Biochemist: The target is a POTRA domain of TP_0326, a putative outer membrane protein assembly factor from Treponema pallidum.

Target sequence: PSVKGIKMVGNSQIRSGDLLSKILLKKGDIYNEVKMKVDQESLRRHYLDQGYAAVKISCEAKTEAGGVVVQFTIQEG

Starting nanobody, numbered sequentially along its chain: QLQLVESGGGLVQPGGSLRLSCEASGFISGLVVEGWYRQAPGKQRELVAFIIFGTFTYYADSVKGRFTISRDNAKNTVYLQMNSLRPEDTAIYYCAASYGLDVDNMQYWGKGTPVTVSS

Computed backbone of the complex, before any changes:
Amino acid sequence: PSVKGIKMVGNSQIRSGDLLSKILLKKGDIYNEVKMKVDQESLRRHYLDQGYAAVKISCEAKTEAGGVVVQFTIQEG
Amino acid sequence: QLQLVESGGGLVQPGGSLRLSCEASGFISGLVVEGWYRQAPGKQRELVAFIIFGTFTYYADSVKGRFTISRDNAKNTVYLQMNSLRPEDTAIYYCAASYGLDVDNMQYWGKGTPVTVSS
């Protein structure tokens, strides 16, 4: 299935655009769970590098008509 | 240049175990992703497991609970412990490494070590 969209939830200290620049998945890509997990770890590293030592990030792919929406949920700490 | 050398492959009966080793030499500083891939005859190469930033591990569904990836930083060696082996695990196993995060485009590959699981 294809990626219909990518959502960032819970990021108040780092803009969604900045976070999107740190990930590999893009709208229109074929959904790949491995890349989603890699992207989750890349986002966690970015927050850690900015001093957010207690950050917690989860991800999920929600099936929708015509593809999936990938959501990263962030607890900045 | 980075070089990767696999070892530990061989013939093993179903239910058996093998430990693969991948020793890295050359310019090792800055590696981000290290992992194991496999290719069975007539099939596409597939991801088995990887380790990112030396800490985060990921496993393909087909090997979860049976295979463990680990790293010995002092020896610059990545291991793949393969337990409860099945005939469908038969393949050439390749070590791969990259300075980037794109696991679909790994930059460096070993020559492969064959694993045969057969009664």
């Amino acid at each position: 299935p294809s990626v219909k969209g990518i959502k960032m939830v819970g990021n108040s200290q780092i803009r969604s655009g900045d976070l999107l620049s740190k990930i590999l998945l893009k709208k229109g890509d074929i959904y790949n769970e491995v890349k989603m997990k890699v992207d989750q770890e890349s986002l966690r590293r970015h927050y850690l590098d900015q001093g957010y030592a207690a950050v917690k990030i989860s991800c999920e792919a929600k099936t929708e008509a015509g593809g999936v929406v990938v959501q990263f949920t962030i607890q900045e700490g | 240049q980075l070089q990767l050398v696999e070892s530990g492959g061989g013939l093993v009966q179903p239910g058996g175990s093998l430990r693969l080793s991948c020793e890295a030499s050359g310019f090792i500083s800055g590696l981000v992703v290290e992992g194991w891939y496999r290719q069975a005859p007539g099939k596409q190469r597939e991801l088995v497991a990887f380790i990112i930033f030396g800490t985060f591990t990921y496993y393909a569904d087909s090997v979860k609970g049976r295979f463990t990836i680990s790293r010995d930083n002092a020896k610059n060696t990545v291991y793949l412990q393969m337990n409860s082996l099945r005939p469908e695990d038969t393949a050439i196993y390749y070590c791969a490494a990259s300075y980037g995060l794109d696991v679909d485009n790994m930059q460096y590959w070993g020559k492969g070590t064959p694993v045969t699981v057969s009664s």

Structural biologist: All the structures and binding effects here come from calculation rather than experiment.

Biochemist: What does leucine in place of the binder's Tyr58, in CDR2, do?

Structural biologist: The starting design has no reliable placement on the target, so the tyrosine's partners are unknown. The swap is predicted to be neutral and is not kept. The mutant's placement is uncertain too.

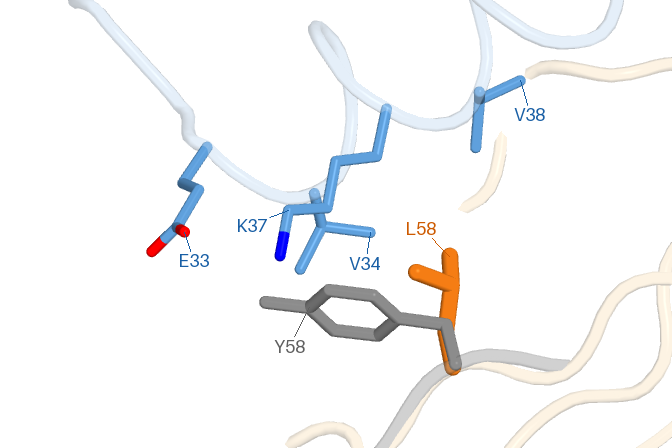
Leucine in place of Tyr58 near target Glu33, Val34, Lys37 and Val38, with the old side chain gray, the new one orange and target residues blue. The close-ups each come from a single predicted structure, whose polar contacts are dashed; the discussion ignores those that don't recur across predictions.

Biochemist: And threonine in place of Leu101, in CDR3?

Structural biologist: The leucine's contacts are likewise unknown. This mutant scores slightly above the start and becomes the current lead. It now has a defined position, with Thr101 against target Val38; perhaps the smaller side chain lets the loop settle beside that helix.

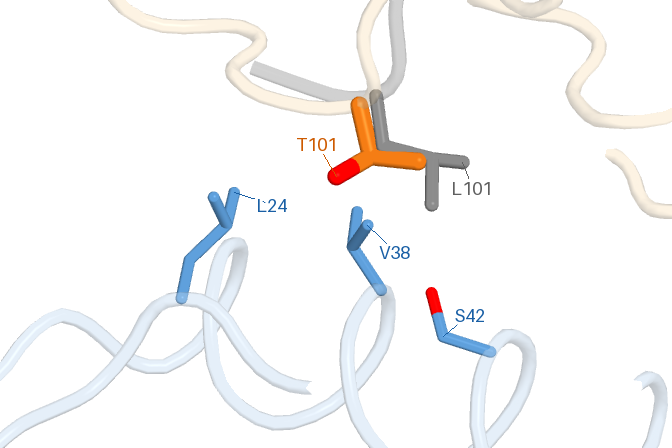
Threonine in place of Leu101, with target Leu24, Val38 and Ser42.

Biochemist: What about arginine in place of Tyr99 in the same loop?

Structural biologist: Tyr99 has no consistent contact with the target. The ranking hardly moves, so tyrosine stays. Arginine finds no partner either, which probably explains it.

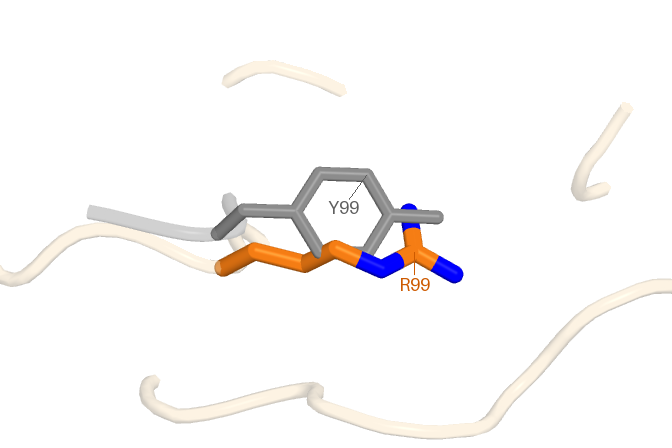
Arginine in place of Tyr99, with no target residue close enough to draw.

Biochemist: Back in CDR2, how does histidine in place of Phe53 fare?

Structural biologist: Phe53 lies against Glu41, Ser42 and Arg45 on the target helix. Predicted affinity decreases, and the mutant cannot be placed reliably. The phenyl ring probably covers the nonpolar stems of Glu41 and Arg45 better than the smaller, more polar histidine can.

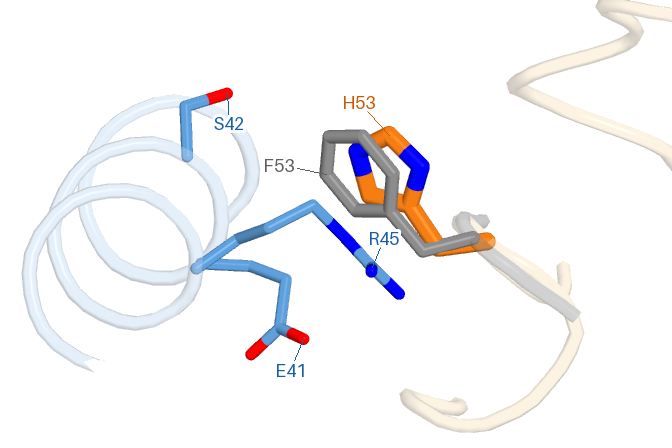
Histidine in place of Phe53, with target Glu41, Ser42 and Arg45.

Biochemist: What happens with glutamate in place of Asp104, in CDR3?

Structural biologist: Asp104 hydrogen-bonds to Asn32 in a target loop and rests against target Lys35, forming a salt bridge. The mutant ranks better and becomes the current lead. Glutamate keeps the hydrogen bond and salt bridge. Its extra reach may ease the geometry, but the contacts show no clear gain.

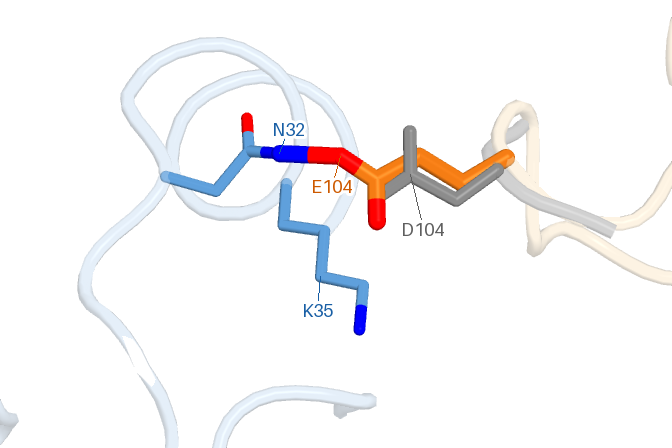
Glutamate in place of Asp104, with target Asn32 and Lys35.

Biochemist: And arginine in place of the binder's Phe53?

Structural biologist: That replaces the ring lying on target Glu41, Ser42 and Arg45. The calculation strongly disfavors it, and no dependable binding mode remains. Although arginine could in principle pair with Glu41, it gives up aromatic packing and may be repelled by Arg45.

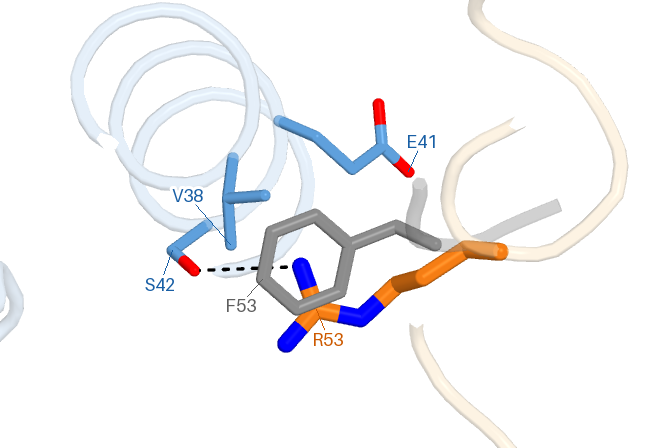
Arginine in place of Phe53, with the old binder overlaid on the new pose beside target Val38, Glu41 and Ser42.

Biochemist: What of glutamate in place of Asp102, in CDR3?

Structural biologist: Asp102 sits against Leu24 in a target loop. This mutant scores far below the current lead, and its position becomes uncertain. Since the charge is unchanged, the likely trouble is extra length in a snug spot.

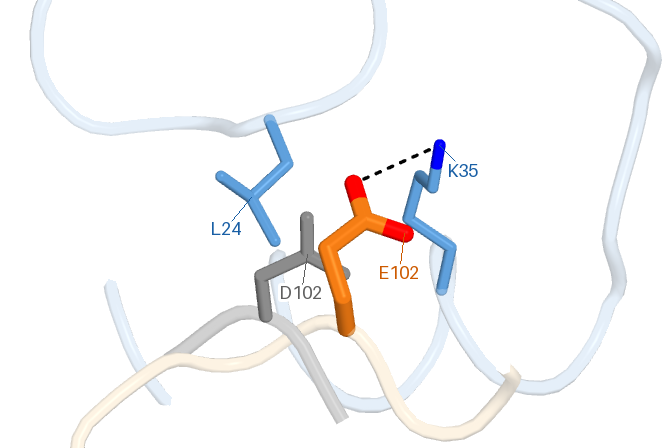
Glutamate in place of Asp102, with target Leu24 and Lys35.

Biochemist: Suppose the binder has proline in place of Ser29, isoleucine in place of Thr57 and aspartate in place of Glu104?

Structural biologist: Ser29 in CDR1 and Thr57 in CDR2 lack regular partners, while Glu104 engages target Asn32 and Lys35. Together the swaps are predicted to be neutral, and none is kept. Pro29 and Ile57 make no lasting contact, Asp104 resumes its earlier interactions, and the backbone of binder Phe53 gains a hydrogen bond to target Arg45. That might offset the return to aspartate, but the effects cannot be separated.

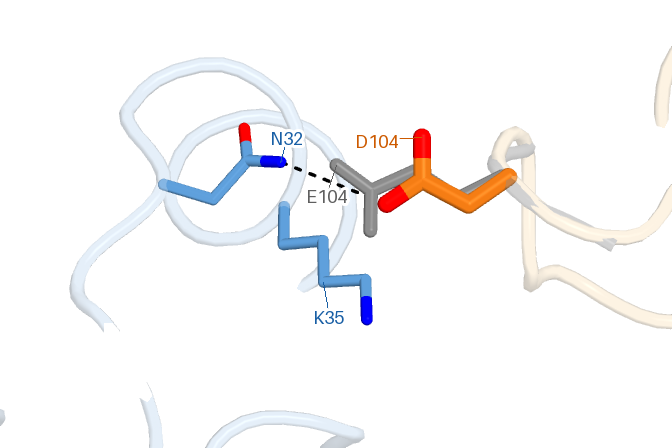
Aspartate in place of Glu104, with target Asn32 and Lys35.

Biochemist: How about valine in place of Phe50, tyrosine in place of Phe53 and leucine in place of Glu104?

Structural biologist: In CDR2, Phe50 covers target Val34 and Val38, and Phe53 covers Glu41, Ser42 and Arg45; binder Glu104 bonds to Asn32 and Lys35. The combination ranks worse and has no trustworthy pose. Lost hydrophobic cover, an added hydroxyl or lost polar bonds could each contribute.

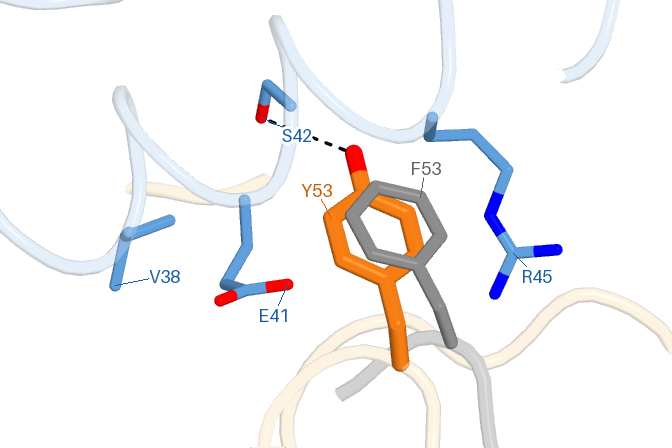
Tyrosine in place of Phe53, with target Val38, Glu41, Ser42 and Arg45.

Biochemist: And isoleucine in place of the binder's Thr57 on its own?

Structural biologist: Thr57 has no stable hold on the target. The mutant scores level with the current lead, which stands. Isoleucine gains no partner either. Elsewhere, binder Thr101, whose contact comes and goes, meets target Val38, and Glu104 loses its salt bridge to target Lys35.

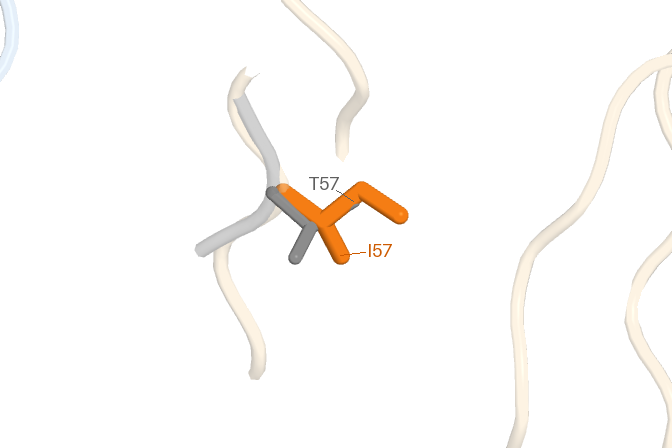
Isoleucine in place of Thr57, with no target residue near enough to show.

Biochemist: What does asparagine in place of the binder's Glu104 do?

Structural biologist: The glutamate has its hydrogen bond to target Asn32 and salt bridge to Lys35. The swap is predicted to be deleterious. Asparagine only grazes those residues, and the renewed contacts of binder Phe53's backbone with Arg45 and of Thr101 with Val38 do not compensate. Firm contact with this patch seems to matter.

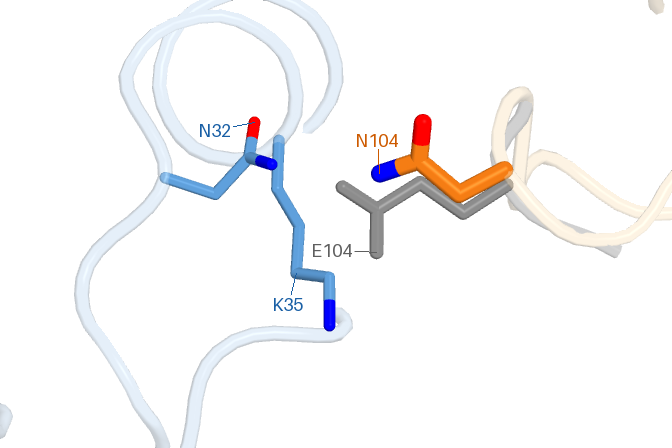
Asparagine in place of Glu104, with target Asn32 and Lys35.

Biochemist: What about leucine in place of Ile52, in CDR2?

Structural biologist: Ile52 just brushes target Val38. Predicted affinity increases, making this the current lead. Leu52 nestles against both Val38 and Glu41, probably because branching farther from the backbone fits the helix surface better. The gain comes even though binder Glu104 loses its salt bridge.

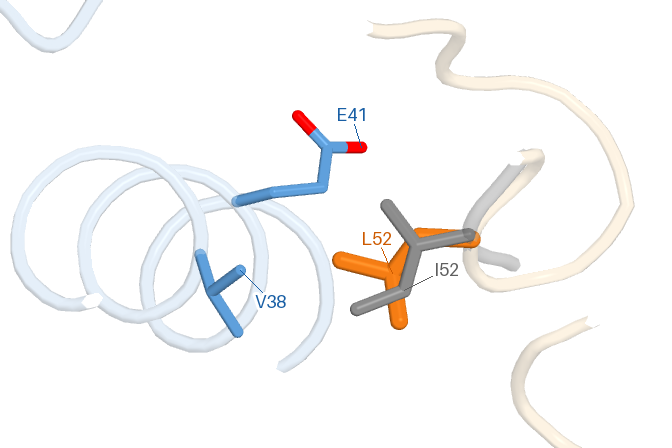
Leucine in place of Ile52, with target Val38 and Glu41.

Biochemist: And aspartate in place of Gln107, in CDR3?

Structural biologist: Gln107 makes no persistent contact. The calculation is indifferent, so glutamine stays. Aspartate also appears to lie outside the interface, and binder Val103 slips off target Val38 at no evident cost.

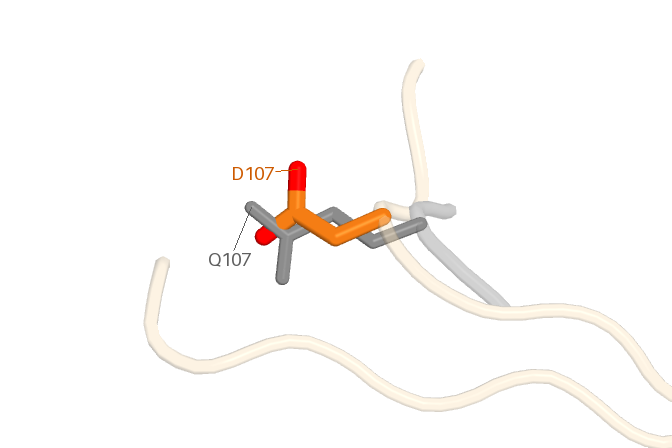
Aspartate in place of Gln107, with no target residue within drawing range.

Biochemist: How does tryptophan in place of the binder's Phe53 do?

Structural biologist: Phe53 still rests on target Glu41, Ser42 and Arg45. The mutant scores below the current lead. Tryptophan touches the same residues, and binder Thr101 meets target Val38, but Leu52 loses Val38 and Asp102 loses Leu24. The larger ring may push other parts of the binder out of position.

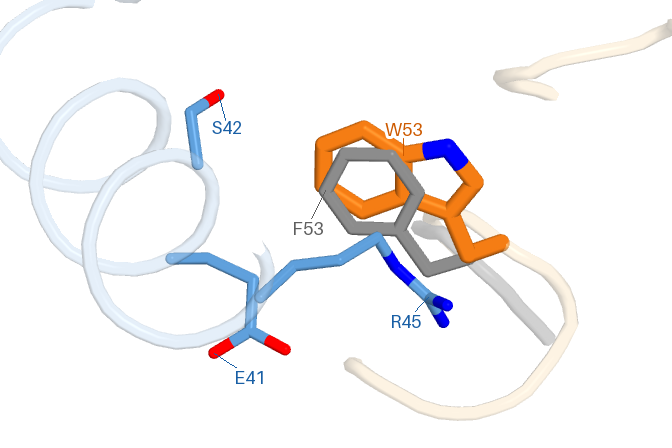
Tryptophan in place of Phe53, with target Glu41, Ser42 and Arg45.

Biochemist: What does leucine in place of Tyr58 do in the current lead?

Structural biologist: Here Tyr58 leans on target Val34. Predicted affinity is about unchanged, and tyrosine is retained. Leucine touches target Val34 and Lys37, suggesting either side chain can cover the valine. Binder Glu104 regains its salt bridge, while binder Lys64 comes near the similarly charged Lys37, and these effects may cancel.

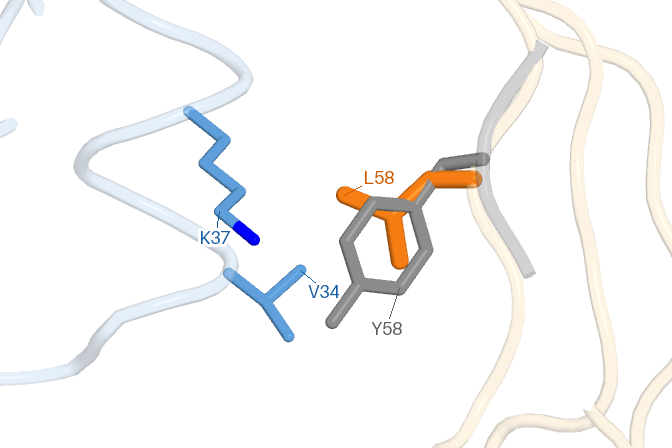
Leucine in place of Tyr58, with target Val34 and Lys37.

Biochemist: And threonine in place of Ile28, threonine in place of Val33 and phenylalanine in place of Glu104?

Structural biologist: Ile28 and Val33, in CDR1, have no regular target partners, and Glu104 hydrogen-bonds to target Asn32. This mutant is favored by the calculation and becomes the current lead. Neither threonine engages the target, while Phe104 spreads over Asn32, Val34 and Lys35. Packing on the valine and the lysine's stem plausibly outweighs the lost hydrogen bond, but no mutant isolates that swap, and the threonines could act indirectly.

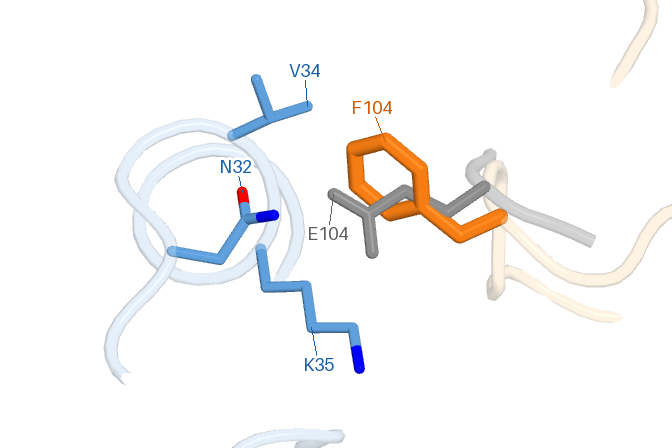
Phenylalanine in place of Glu104, with target Asn32, Val34 and Lys35.

Biochemist: Which design comes out best overall?

Structural biologist: That one, carrying Thr28, Thr33, Leu52, Thr101 and Phe104. It ranks far better than the start, and its interface is predicted with confidence.

Final sequence: QLQLVESGGGLVQPGGSLRLSCEASGFTSGLVTEGWYRQAPGKQRELVAFILFGTFTYYADSVKGRFTISRDNAKNTVYLQMNSLRPEDTAIYYCAASYGTDVFNMQYWGKGTPVTVSS

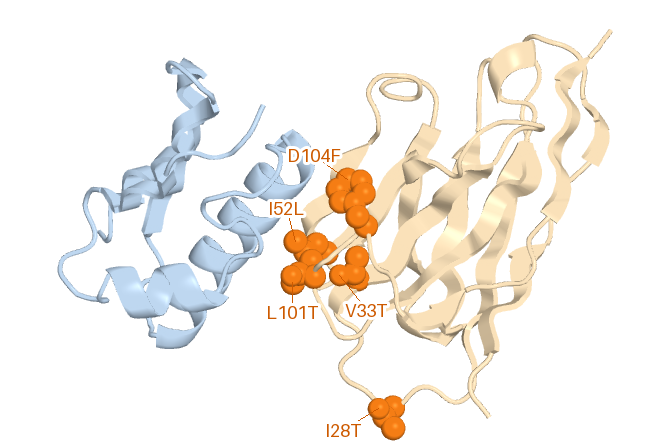
The whole final complex, with the target pale blue, the binder pale orange and side chains that differ from the start as orange spheres.

Biochemist: So what does this target want from a binder?

Structural biologist: The predictions favor mostly hydrophobic cover along the target's helical face from Val34 to Arg45. CDR2 supplies much of it: Phe50 on Val34 and Val38, leucine rather than isoleucine at 52 on Val38 and Glu41, Phe53 on Glu41, Ser42 and Arg45, Phe56 on Glu41, and tyrosine or leucine at 58 on Val34.

CDR3 adds the short Asp102 against target Leu24 and Val103 against Val38, with a slight preference for threonine over leucine at 101. Position 104 seems to need good contact with target Asn32 and Lys35 more than a negative charge, and the best design has phenylalanine there. The roles of binder Phe50, Phe56 and Val103 rest on modelled contacts, since none is swapped alone.

The predictions disfavor histidine, arginine or tryptophan at binder position 53, glutamate at 102 and asparagine at 104. The swaps at 57, 99 and 107, which lack stable target contacts, make little predicted difference.